# Point mutations in a nanobody against a Leptotrichia DUF4406 protein

The target is a DUF4406 domain-containing protein from Leptotrichia.

Target sequence: MKIFISQPMRNKSHANIEQEREKIVSRLKEEYGEIEIIDSVFPMIPGKRNSSLRYLAKSLELMCNADIVVFAQGYEYARGCKIEYECAVKYGLAVKIL

Starting nanobody, numbered sequentially rather than by an antibody scheme: QLQLVESGGGLVQAGGSLRLSCTASGSYIRIGWFRQGPGKEREFVASIYLPGGNIYYADSVKGRFTISRDNAKNTLYLQMNSLKSEDTAVYYCAAMRIIEGGDKENHWGKGTRVTVSS

All structures and binding effects described here are computed predictions, and confirming them would take experiments.

## N106W

Replacing the binder's N106 with tryptophan makes predicted binding far weaker. The asparagine hydrogen-bonds to target Y55 and the backbone of target I45 and G47, while its own backbone bonds to target S51. The mutant cannot be placed reliably on the target, probably because a bulky ring does not fit this polar network. The starting sequence remains the working design.

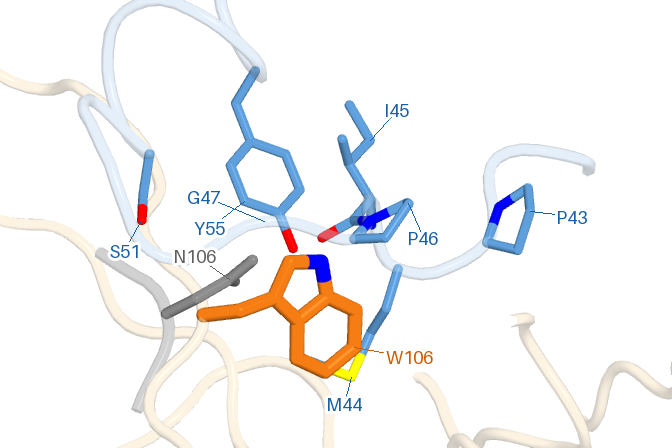
N106W, laid onto the earlier design's pose near target I45, G47, S51 and Y55, with the old side chain gray, the new one orange and target residues blue. The close-ups each come from a single predicted structure, whose polar contacts are dashed; only those that persist from model to model count as bonds in the text.

## I98W

With tryptophan at binder position 98, the mutant comes out behind in the prediction. The isoleucine rests against target R10. The larger ring may not fit there, but the mutant's pose is too uncertain to tell. I98 stays.

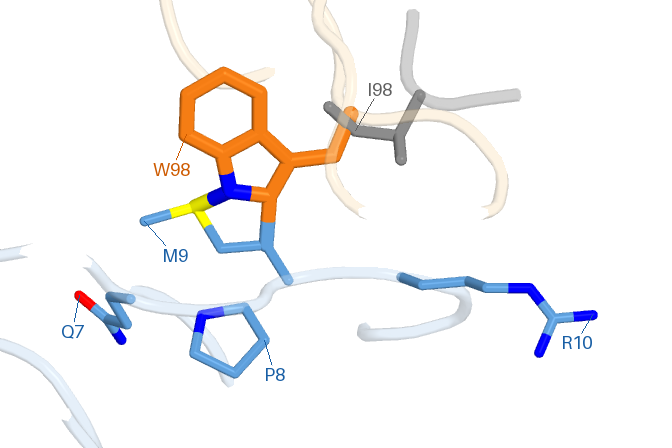
I98W beside target Q7, P8, M9 and R10.

## I99N

Changing binder I99 to asparagine makes predicted binding far stronger. The isoleucine only grazes target R10, and the asparagine only grazes target R10 and S52. Elsewhere, the backbone of binder E100 gains a hydrogen bond to target R10 and binder Y56 meets target F42, while binder F34 and W108 lose contact with target I45 and G47, respectively.

The residue's own contacts do not explain so large an effect. A polar side chain may suit this little-engaged spot and let the binder loop settle differently. I99N enters the working design.

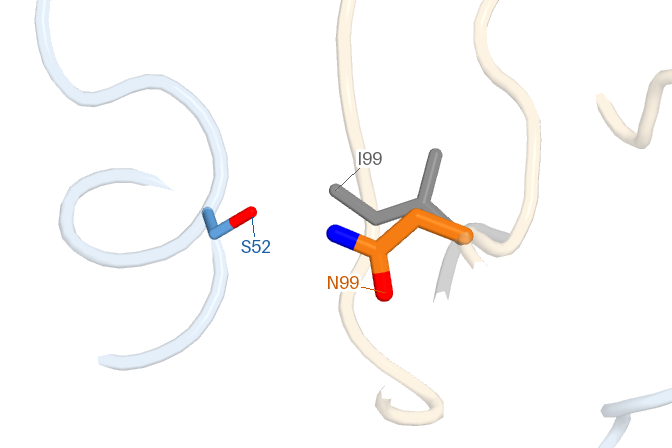
I99N beside target S52.

## I31M

Methionine in place of binder I31 gives weaker predicted binding. Either side chain only brushes target M44, so the contacts offer no explanation. The mutation is dropped.

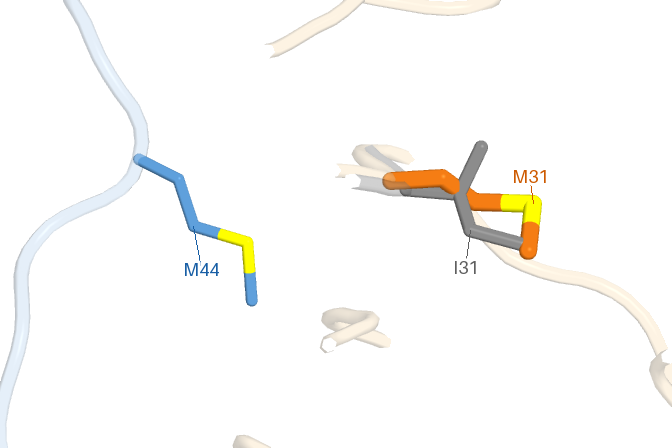
I31M beside target M44.

## R30Q

The R30Q mutant comes out ahead in the prediction. In the working design, the binder's arginine hydrogen-bonds to the backbone of target S40 and F42 and lies against target F42 and M44. Glutamine bonds to the backbone of target F42 and M44 and lies against target P43 and M44. Binder F34 also regains contact with target I45.

An amide can both donate and accept hydrogen bonds, whereas arginine's side chain only donates, so glutamine may better match the exposed backbone of this target loop. R30Q joins I99N in the working design.

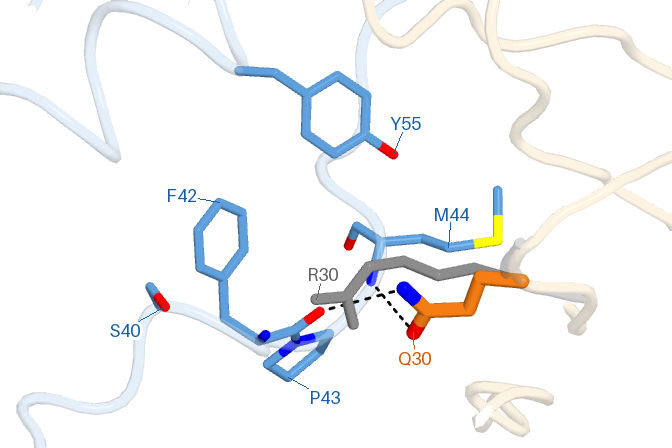
R30Q with target S40, F42, P43, M44 and Y55.

## P51I

Predicted binding is much weaker when binder P51 becomes isoleucine. Proline sits against H14 and I17 on a target helix, and isoleucine also reaches target E18. Despite some gains elsewhere, binder Y28 loses its backbone hydrogen bond to target H14, binder G101 loses its backbone bond to target R79, and binder D103 no longer leans on that arginine.

The branched side chain may shift the whole nanobody, so that added local contact costs interactions farther away. P51 is retained.

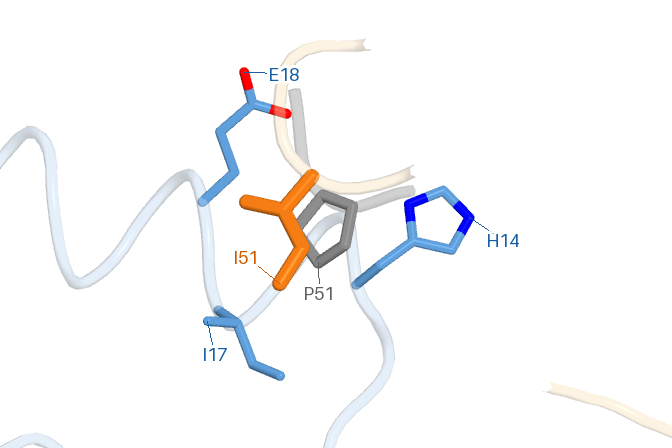
P51I against target H14, I17 and E18.

## G102W

Tryptophan at binder G102 puts the mutant far behind in the prediction. Glycine makes only faint contact with target R10 and A78, whereas the ring lies against target P8, R10, Y77 and A78. Binder N99 gains a backbone hydrogen bond to target R10, but the backbone bond between binder G101 and target R79 disappears.

Glycine permits backbone shapes that other residues resist, and the loop may need one of them to reach the target's R79. G102 stays.

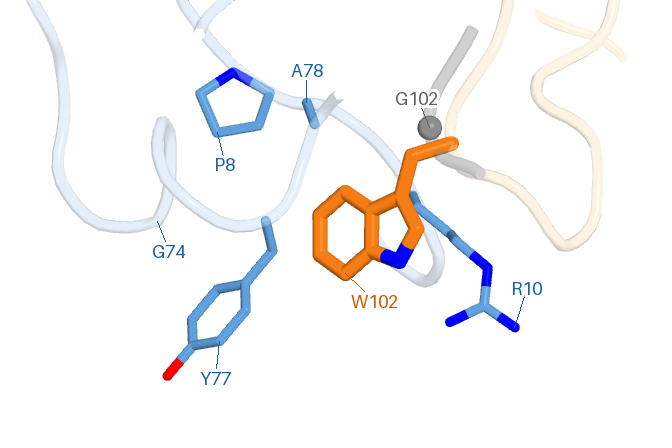
G102W among target P8, R10, Y77 and A78.

## I31M alongside Q30

Made next to the binder's new Q30, I31M again comes out behind in the prediction. Both residues still only skim target M44. Binder A94 gains contact with target M44, and binder W108 with target P46 and G47, which does not account for a loss. The cause may lie in the nanobody's own packing, and I31 is kept.

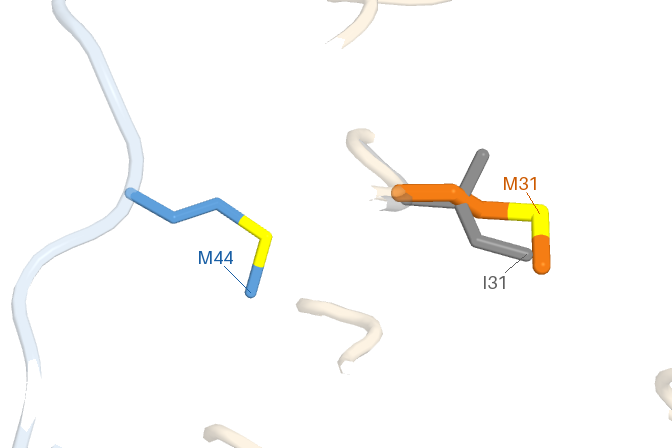
I31M near target M44.

## E105R

Reversing the charge at binder E105 with arginine makes predicted binding weaker. Neither side chain does more than graze target S51 and S52, but binder D103 loses a hydrogen bond to the backbone of target G80. An indirect disturbance of the binder loop is plausible. The working design keeps E105.

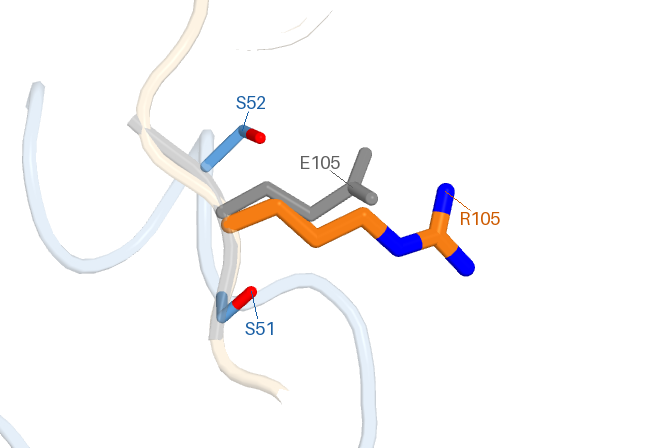
E105R beside target S51 and S52.

## Q30Y

Tyrosine at binder position 30 comes out far behind in the prediction. It keeps the hydrogen bond to the backbone of target F42 but lacks glutamine's bond to target M44, although binder S47 now bonds to that residue's backbone. Binder F34 loses target I45, and binder G101 and D103 lose contacts with target R79. The rigid ring seems to unsettle the wider interface, so Q30 stays.

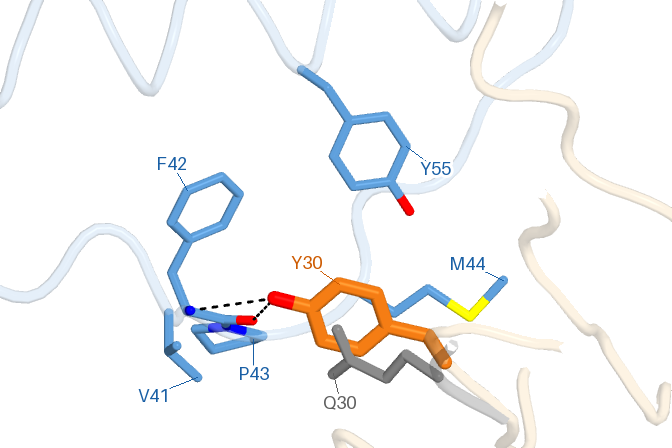
Q30Y with target V41, F42, P43, M44 and Y55.

## I98Q

Predicted binding is far weaker with glutamine replacing binder I98. Isoleucine in the working design contacts target M9 and R10. Glutamine stays against R10 and hydrogen-bonds to its backbone, but gives up M9. Among other shifts, binder Q30 loses its bond to target M44.

Taken with I98W, this suggests that the site prefers a medium-sized hydrophobic side chain, and that a new hydrogen bond cannot make up for losing it. I98 is retained.

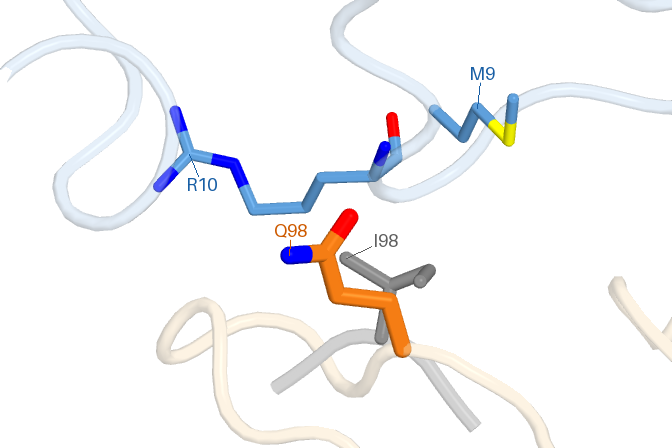
I98Q beside target M9 and R10.

## M96H

The M96H mutant falls far behind in the prediction. The binder's methionine lies against target Y55, and histidine keeps that contact while adding target M44. However, the backbone bonds from binder Y28 to target H14 and from binder G101 to target R79 are lost. A stiff, polar ring may fit less readily here than a flexible, nonpolar chain. The mutation is set aside.

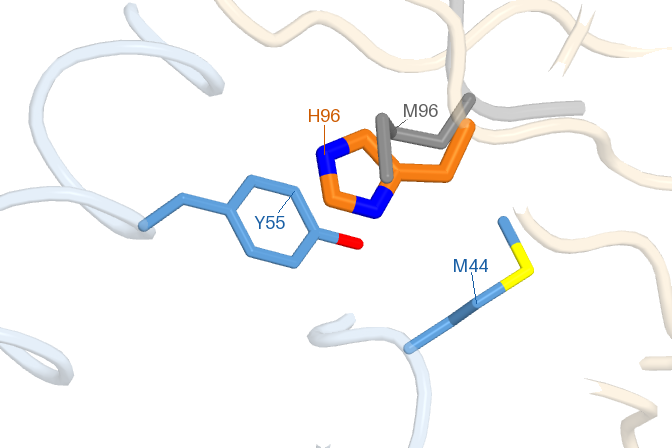
M96H with target M44 and Y55.

## M96Y

Tyrosine at binder position 96 also makes predicted binding much weaker. With no dependable pose for this mutant, it is unclear what replaces methionine's contact with target Y55. Both rings tried here fare poorly, which points to limited room. M96 stays.

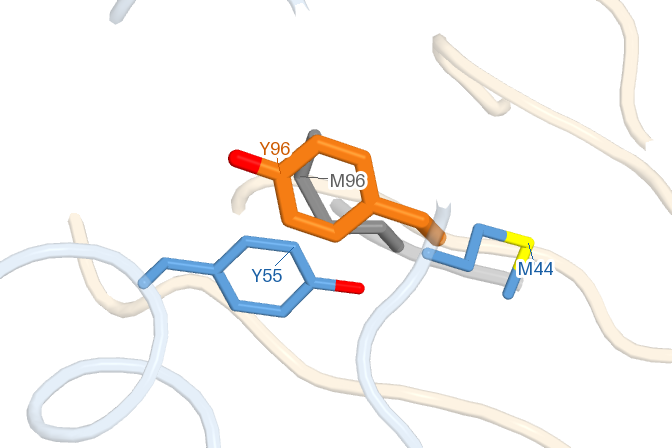
M96Y with target M44 and Y55.

## Q30W

Changing binder Q30 to tryptophan leaves the mutant far behind in the prediction. The ring covers target F42, P43 and M44 and bonds to the F42 backbone, but like tyrosine it misses the M44 backbone. Some contacts appear elsewhere, while binder F34 loses target I45 and binder Y56 loses target F42 and P43. The ring probably crowds other binder residues off this target loop, and it is not carried forward.

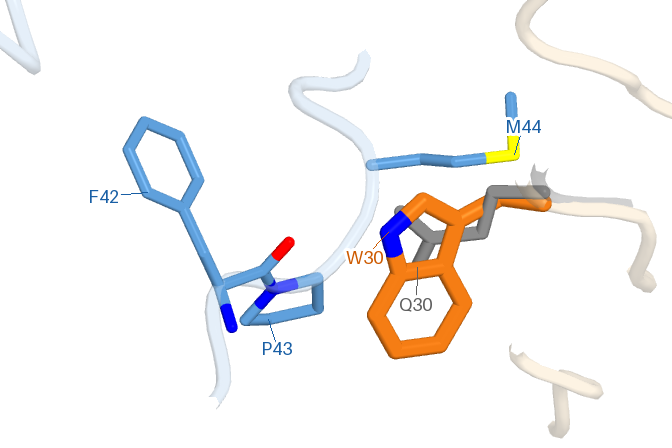
Q30W against target F42, P43 and M44.

## Q30L

With leucine at binder position 30, predicted binding is weaker. Leucine still touches target M44, but its side chain cannot form hydrogen bonds, and binder contacts with target I45 and R79 are also lost.

Of the residues tried here, only glutamine bonds to the backbone of target M44, which may explain its lead. Leucine costs less than the aromatics, suggesting that rigid bulk carries a further penalty. Q30 remains.

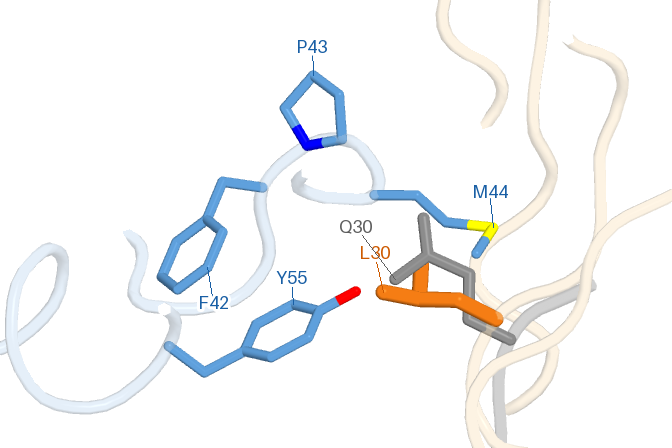
Q30L with target F42, P43, M44 and Y55.

## E100D

Shortening binder E100 to aspartate leaves predicted binding about the same. Both residues hydrogen-bond to target R10 through their own backbone, so side-chain length apparently matters little. The working design keeps E100.

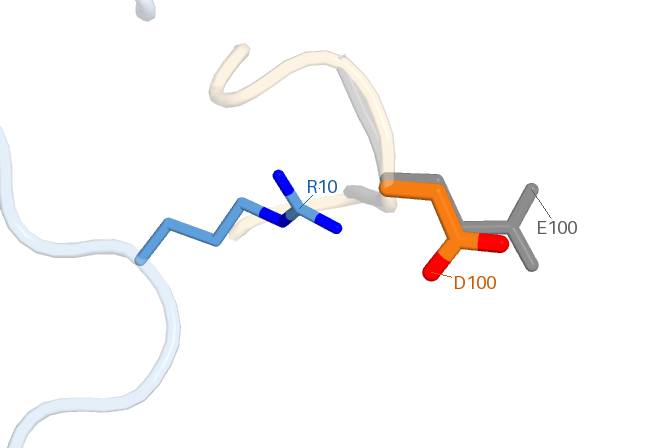
E100D beside target R10.

## G101L

Leucine in place of binder G101 comes out ahead in the prediction. The hydrogen bond between this position's backbone and that of target R79 survives, and the new side chain also rests against the arginine. Arginine has a nonpolar stretch behind its charged tip, which is a plausible partner for leucine. Unlike G102W, this mutation adds contact while preserving the backbone bond. G101L enters the working design.

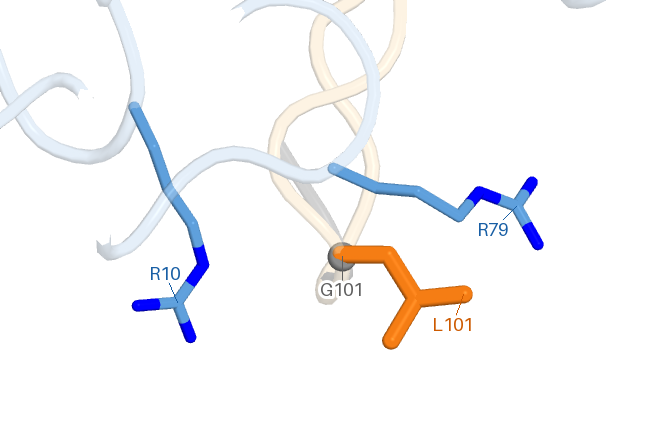
G101L with target R10 and R79.

## D103Q

Predicted binding is weaker when binder D103 becomes glutamine. Both residues touch target S52 and R79, but only aspartate forms a salt bridge with R79 and a hydrogen bond to the backbone of target G80. Losing these polar interactions is the likely cost, so D103 stays.

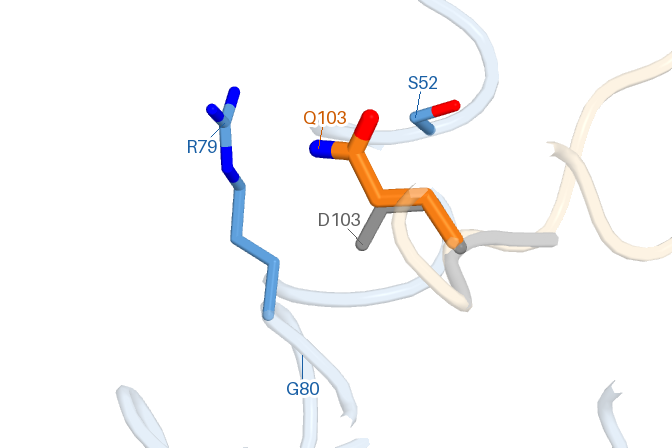
D103Q with target S52, R79 and G80.

## The final design

The best design in the series carries R30Q, I99N and G101L. Its predicted binding is far stronger than that of the starting nanobody, and its interface is modelled with confidence.

Final sequence: QLQLVESGGGLVQAGGSLRLSCTASGSYIQIGWFRQGPGKEREFVASIYLPGGNIYYADSVKGRFTISRDNAKNTLYLQMNSLKSEDTAVYYCAAMRINELGDKENHWGKGTRVTVSS

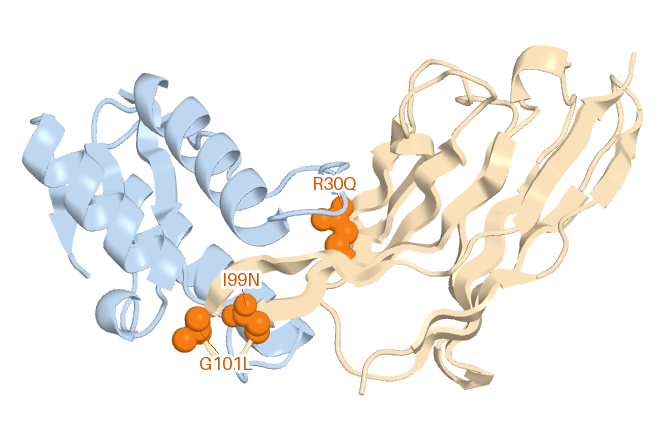
The whole final complex, with the target pale blue, the binder pale orange and the side chains changed by R30Q, I99N and G101L as orange spheres.

## What this target wants from a binder

Along the target loop from F42 to G47, the predictions favor amides that hydrogen-bond to the backbone: glutamine at binder position 30 and asparagine at 106, which also bonds to target Y55. They favor modest nonpolar side chains at binder M96 against target Y55, binder I98 against target M9 and R10, and binder P51 against target H14 and I17.

Around target R79, the favored binder loop has leucine at 101, glycine at 102 and a salt-bridging aspartate at 103. Binder positions with little direct contact matter too. Asparagine is preferred over isoleucine at 99, isoleucine over methionine at 31, and glutamate over arginine at 105, while either acidic residue serves at 100.

The predictions disfavor every aromatic substitution tried, at binder positions 30, 96, 98, 102 and 106. They favor added contact when it leaves the existing hydrogen bonds to the target's backbone in place.